# Improving a Minibinder Against a Devosia ATPase, One Variant at a Time

The target is an ATPase from Devosia; the sequence shown may be one domain of it.

Target sequence: MTSLSDRHSTFTVERILPGRPTHAWRFWADPALKQAWSGCHPDWTMLEEVHDFHTGGRDFSRMRDTEGAIHSMDMRYLDLLQPQRILYAYTMHLDATPLSASLVTIDLTPKSDATSMVYTEQLTMLAGDTAQRRAGTGDGFDRLVLEMERALAVLQ

Starting binder sequence: MKRFSKLSEEKKEKIRELLSEQYFYSQYAAYVKNPKGKEKALKKIREIKKELLAYLETLSPEEMEAFSFFIPEELLEKVAKRR

Nothing here was measured in a laboratory: the structures are computed models, and each effect was called from how a prediction model scored the interface.

## 1. Y23->M

This variant carried one mutation, Y23->M, in the first helix of the starting binder, and it was predicted to bind more weakly. In the parent, the Y23 side chain hydrogen-bonded to the backbone of target S38 and packed against target S38, D139, G140 and R143. M23 could not be placed with confidence, so none of those contacts could be relied on. A likely reason is that flexible methionine lacks the flat aromatic ring that filled this site. The starting design remained the parent.

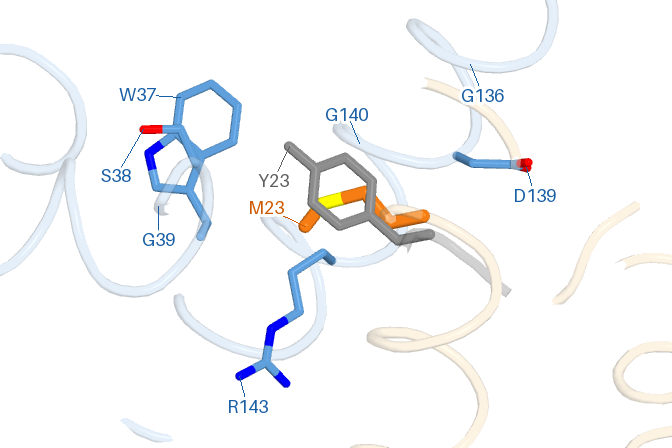
Close-up of Y23->M, with the old side chain in gray, the new one in orange and target residues W37, S38, G39, G136, D139, G140 and R143 in blue. Only one of the repeated predictions is pictured each time, with dashes for its possible hydrogen bonds; some don't hold up in repeat predictions, and the text doesn't count them.

## 2. F24->W with G37->R

Two mutations were made together: F24->W in helix 1 and G37->R in helix 2. Predicted binding was improved. F24 had packed against target C40, H41, P42 and R143. W24 kept all four contacts and added a side-chain hydrogen bond to the backbone of target G39. G37 had made no steady contact with the target, whereas R37 packed against target E67 and formed a salt bridge with it. Tryptophan's larger, partly polar ring and arginine's positive charge both plausibly suited their surroundings, but the pair was tested only together, so neither can be credited alone. This variant became the parent.

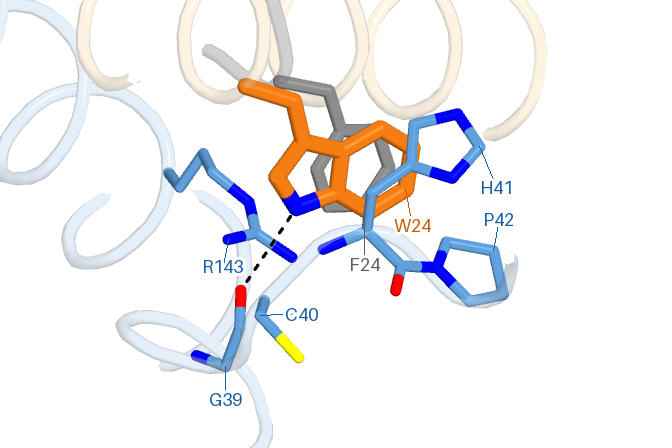
Close-up of F24->W, with target residues G39, C40, H41, P42 and R143.

## 3. K33->L

The next mutation, K33->L, lay in the loop after helix 1, and it was predicted to strengthen binding. In the parent, K33 had no steady contact with the target. L33 packed against target L94, L99 and A127, a largely greasy patch. The gain probably came from matching a hydrophobic side chain to hydrophobic neighbors. It outweighed some losses elsewhere, including binder F4's packing on target L146 and a backbone-to-backbone hydrogen bond between binder A30 and target D129. K33->L was carried forward in the new parent.

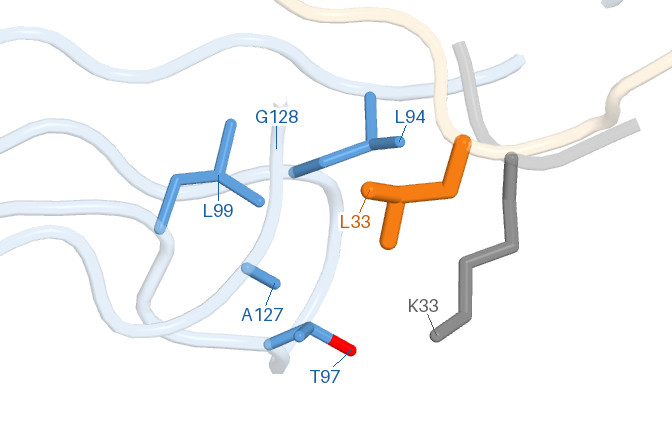
Close-up of K33->L, with target residues L94, T97, L99, A127 and G128.

## 4. Y31->V

Y31->V shortened a side chain near the end of helix 1, and predicted affinity was essentially unchanged. Y31 had packed against target M92, L99 and R133; V31 kept only L99. Small gains appeared nearby, among them the A30 backbone hydrogen bond to target D129, while the backbone hydrogen bond from binder S26 to target Q132 was lost. These shifts may have offset one another, which would suggest that the tyrosine's extra bulk contributed little. The parent stayed as it was.

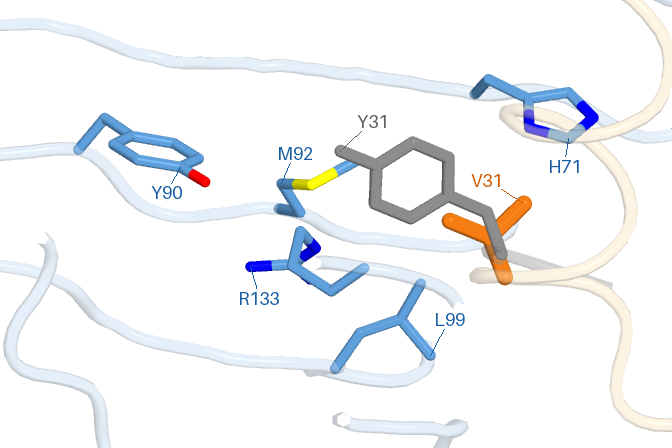
Close-up of Y31->V, with target residues H71, Y90, M92, L99 and R133.

## 5. F69->R

F69->R replaced an aromatic residue in helix 3 with a long, positively charged one. No clear change in binding was predicted. F69 had packed against target I16 and P18, and R69 retained only a marginal contact with I16. Losing that packing at so little cost suggests that it had contributed little to the predicted interface. The parent was kept.

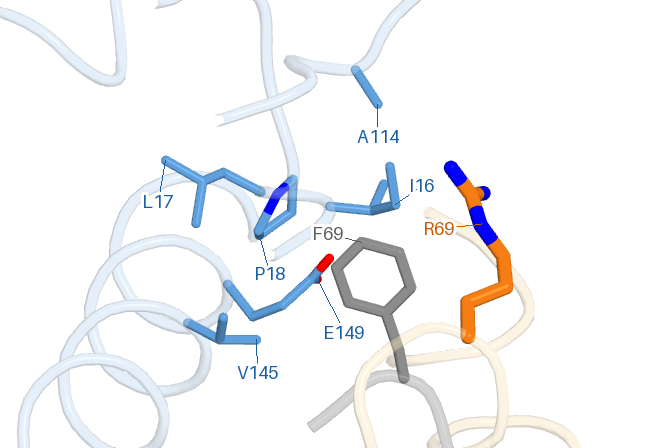
Close-up of F69->R, with target residues I16, L17, P18, A114, V145 and E149.

## 6. W24->I with L33->Y

This variant changed two positions already altered in the parent: W24->I in helix 1 and L33->Y in the following loop. Together they were predicted to weaken binding by a large margin. I24 still packed against target C40 and H41 but lost P42 and the hydrogen bond to the backbone of G39. Y33 kept A127 but lost L94 and L99. The Y23 hydrogen bond to the S38 backbone disappeared as well. The likeliest reading is that isoleucine was too small and nonpolar to replace tryptophan, while tyrosine suited the greasy patch less well than leucine. How much each contributed is unknown. The parent was unchanged.

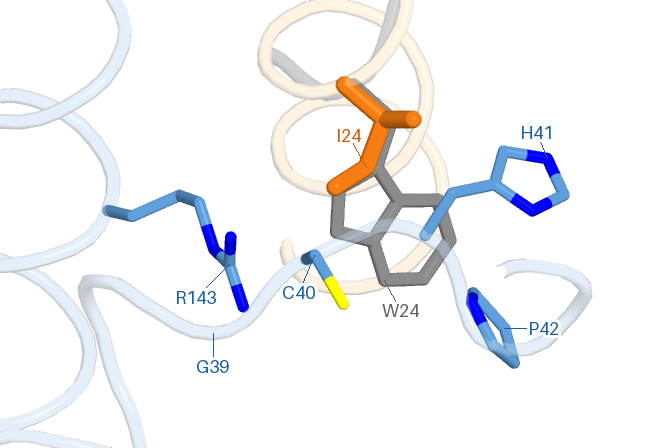
Close-up of W24->I, with target residues G39, C40, H41, P42 and R143.

## 7. Y31->V with F69->H

Here Y31->V in helix 1 was combined with F69->H in helix 3. Predicted binding was about the same as the parent's. V31 again kept only target L99, and H69 had no steady target contact where F69 had packed against I16 and P18. Binder A30 gained a backbone hydrogen bond to target D129 and packing on R133, while binder M1 lost its contact with Q156. The small gains may have balanced the losses, with neither original aromatic ring appearing essential in this context. The parent remained in place.

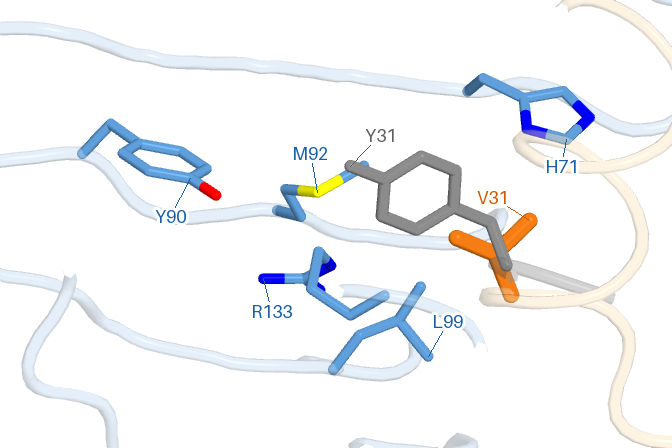
Close-up of Y31->V, with target residues H71, Y90, M92, L99 and R133.

## 8. I15->V with Y23->F

Both mutations in this variant, I15->V and Y23->F, were in helix 1, and both were modest trims. Predicted affinity held steady. I15 had only grazed target L146, and V15 made no steady contact. F23 lost the hydrogen bond to the S38 backbone but kept its packing against target S38, D139, G140 and R143. The result is consistent with the aromatic ring mattering more than the hydroxyl at position 23, although the paired mutation prevents a clean test. The parent was retained.

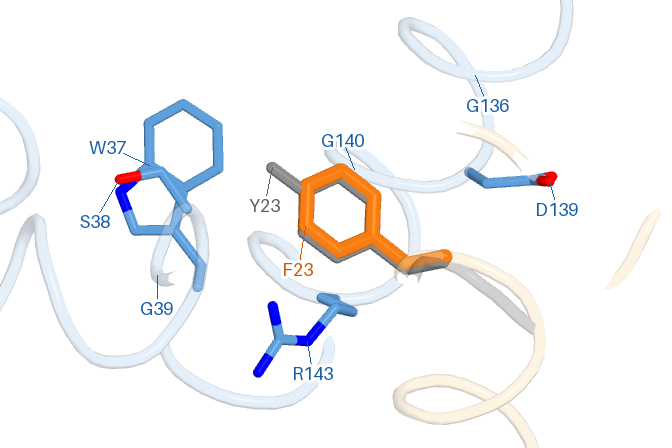
Close-up of Y23->F, with target residues W37, S38, G39, G136, D139, G140 and R143.

## 9. Q27->M

Q27->M exchanged a polar side chain in helix 1 for a nonpolar one of similar length. It left predicted binding unchanged. Q27 had made only slight contact with target G136 and T137; M27 packed more firmly against G136, while M1 lost its contact with target Q156. Glycine offers no side chain to grip, which may be why the added contact brought no visible benefit. The parent stood.

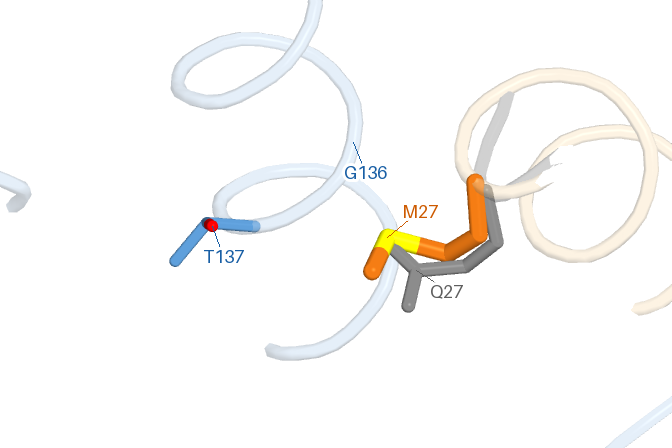
Close-up of Q27->M, with target residues G136 and T137.

## 10. Y31->N

Y31->N placed a small polar residue near the end of helix 1, and the variant was predicted to bind about as well as the parent. N31 still packed against target L99 and formed a hydrogen bond to R133, but it lost the packing on M92. The S26 backbone hydrogen bond to Q132 and the M1 contact with Q156 also went. The new polar contact may have compensated for the lost bulk. The parent was not replaced.

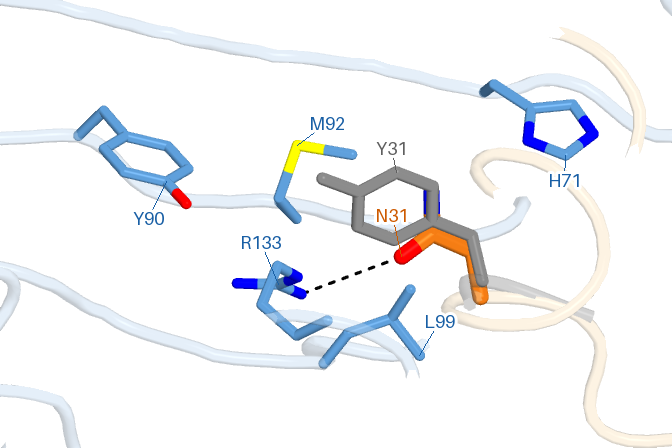
Close-up of Y31->N, with target residues H71, Y90, M92, L99 and R133.

## 11. K12->N with S26->K

K12->N and S26->K altered two sites along helix 1, and the pair was predicted to reduce affinity greatly. K12 had only skimmed target L146. S26 was more engaged: it hydrogen-bonded to target D139, packed against it, and used its backbone to hydrogen-bond to Q132. Neither N12 nor K26 could be placed confidently. Lysine's greater length probably suited the small serine's site poorly, even with acidic D139 nearby, but the two effects cannot be separated. The parent was kept.

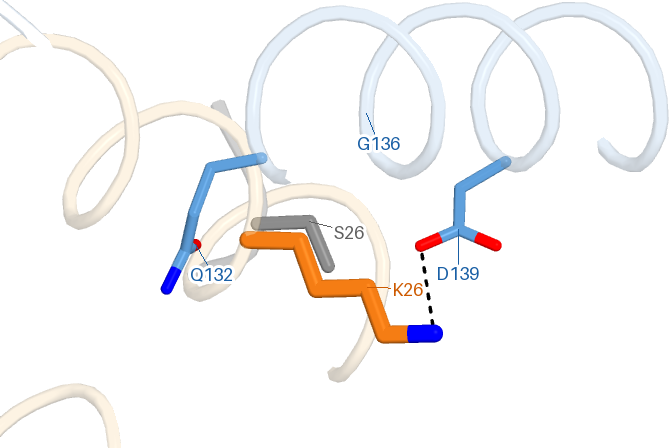
Close-up of S26->K, with target residues Q132, G136 and D139.

## 12. F70->L

F70->L replaced an aromatic ring in helix 3 with a smaller aliphatic side chain. Predicted binding was improved. F70 had packed against target V145, L146 and E149, whereas L70 packed against D142. Elsewhere, binder F4 gained packing on V145 and L146, and the R3 side chain gained a hydrogen bond to the backbone of target I16. Perhaps the smaller residue let the binder's first few residues settle closer, though the contacts do not prove it. This variant became the parent.

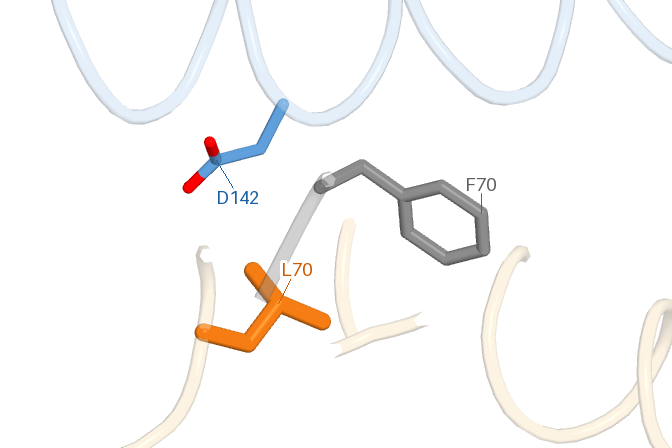
Close-up of F70->L, with the old binder laid onto the new pose and target residue D142.

## 13. A29->I with L70->N

A29->I enlarged a residue in helix 1, while L70->N made a helix 3 residue polar. The combination was predicted to bind far more weakly, and the binder's pose shifted. I29 still packed against target Q132, but N70 made only faint contact with R15 and D142. The R3 hydrogen bond to the I16 backbone, F4's packing on V145 and K12's packing on E149 were all lost. Extra bulk at 29, lost hydrophobic character at 70, or both could be responsible. The parent was unchanged.

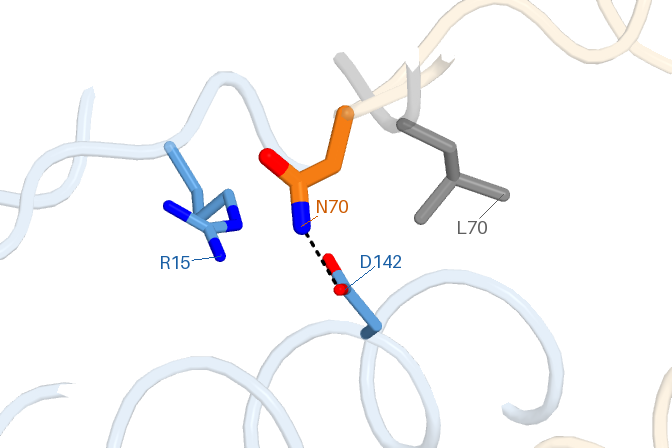
Close-up of L70->N, with target residues R15 and D142.

## 14. Q22->L with A30->S

This variant paired Q22->L with A30->S, both in helix 1, and was expected to reduce affinity. L22 still packed against target D139 but lost the hydrogen bond that Q22 had made to it. S30 kept its packing on Q132 and added a side-chain hydrogen bond to that residue's backbone. A nonpolar side chain beside a charged aspartate is a plausible cause, but the serine's share is unresolved. The parent stayed.

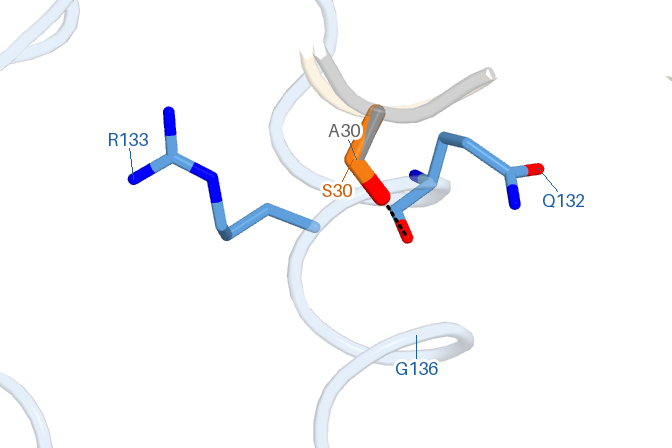
Close-up of A30->S, with target residues Q132, R133 and G136.

## 15. L7->D

L7->D put a negative charge in the loop before helix 1, and predicted affinity decreased. Neither L7 nor D7 made steady contact with the target, so direct contacts do not explain the result. The changes were indirect: F4 lost V145 and L146, and R3 lost its hydrogen bond to the I16 backbone, while F69 and L70 gained packing on target E149. One possibility is that the charge disturbed the binder's own structure. The parent was retained.

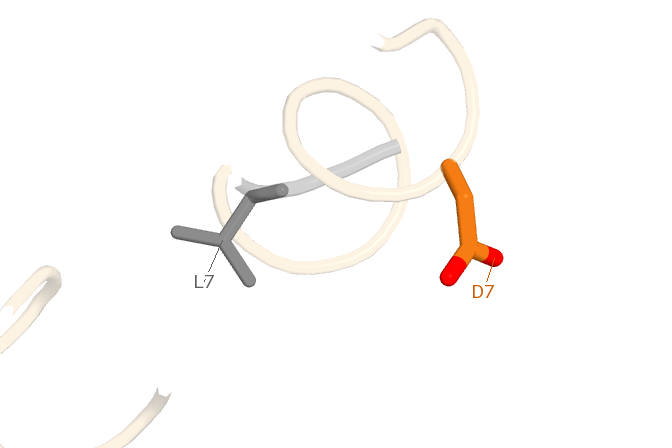
Close-up of L7->D, with the old binder laid onto the new pose and no target residue close enough to be drawn.

## 16. K12->G

K12->G removed a long, positively charged side chain from helix 1, and the variant was predicted to bind more weakly. In this parent, K12 packed against target E149 and formed a salt bridge with it; G12 only brushed L146. Binder R3 took up a salt bridge with E149, and R16 switched its own from E149 to E147. These replacements apparently did not make up for the lost lysine charge. The parent was kept.

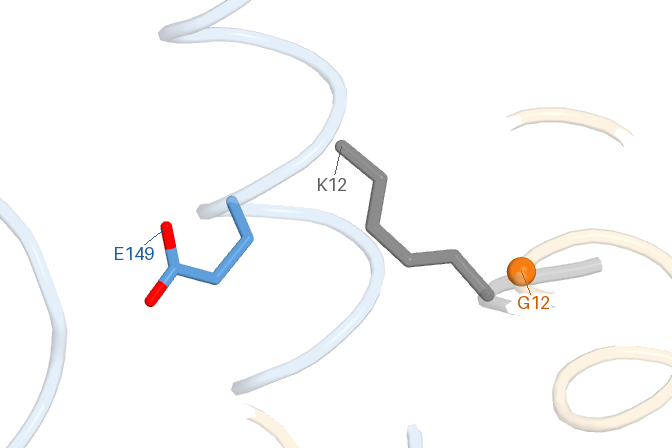
Close-up of K12->G, with target residue E149.

## The overall best design

The best design was the variant from section 12, carrying F24->W, K33->L, G37->R and F70->L. It was predicted to bind far more tightly than the starting design.

Final binder sequence: MKRFSKLSEEKKEKIRELLSEQYWYSQYAAYVLNPKRKEKALKKIREIKKELLAYLETLSPEEMEAFSFLIPEELLEKVAKRR

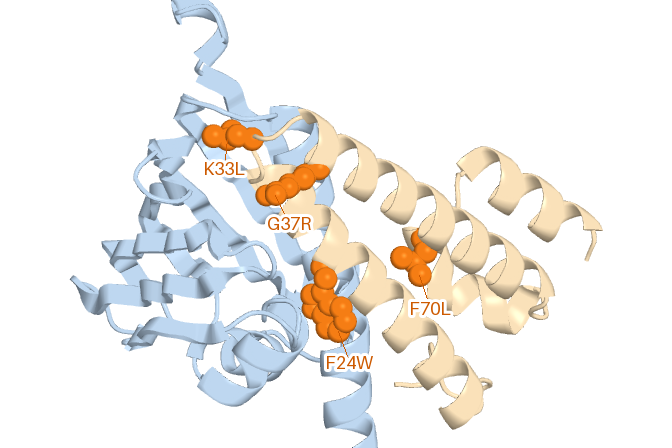
The whole final complex, with the target in pale blue, the binder in pale orange and the side chains that differ from the start as orange spheres.

## What this target wants from a binder

The predictions favor a first helix that carries most of the interface. Position 23 wants an aromatic ring: phenylalanine was tolerated alongside I15->V, but methionine was not. Position 24 appears to suit tryptophan, though its gain and the loss with isoleucine both came in paired variants. Leucine at 33 has the clearest support, facing target L94, L99 and A127.

Polar and charged contacts matter too. Lysine at 12 is favored opposite E149, and arginine at 37 may help near E67. Keeping Q22 and S26 beside D139 looks prudent, although their replacements were tested only in pairs. In helix 3, leucine at 70 is preferred over phenylalanine, and asparagine there is doubtful.

Positions 27, 31 and 69 tolerated the changes tried, so they offer room to vary, although all were tested before F70->L. The predictions advise against a charge at position 7, even without target contact, and suggest caution about lysine at 26 or added bulk at 29.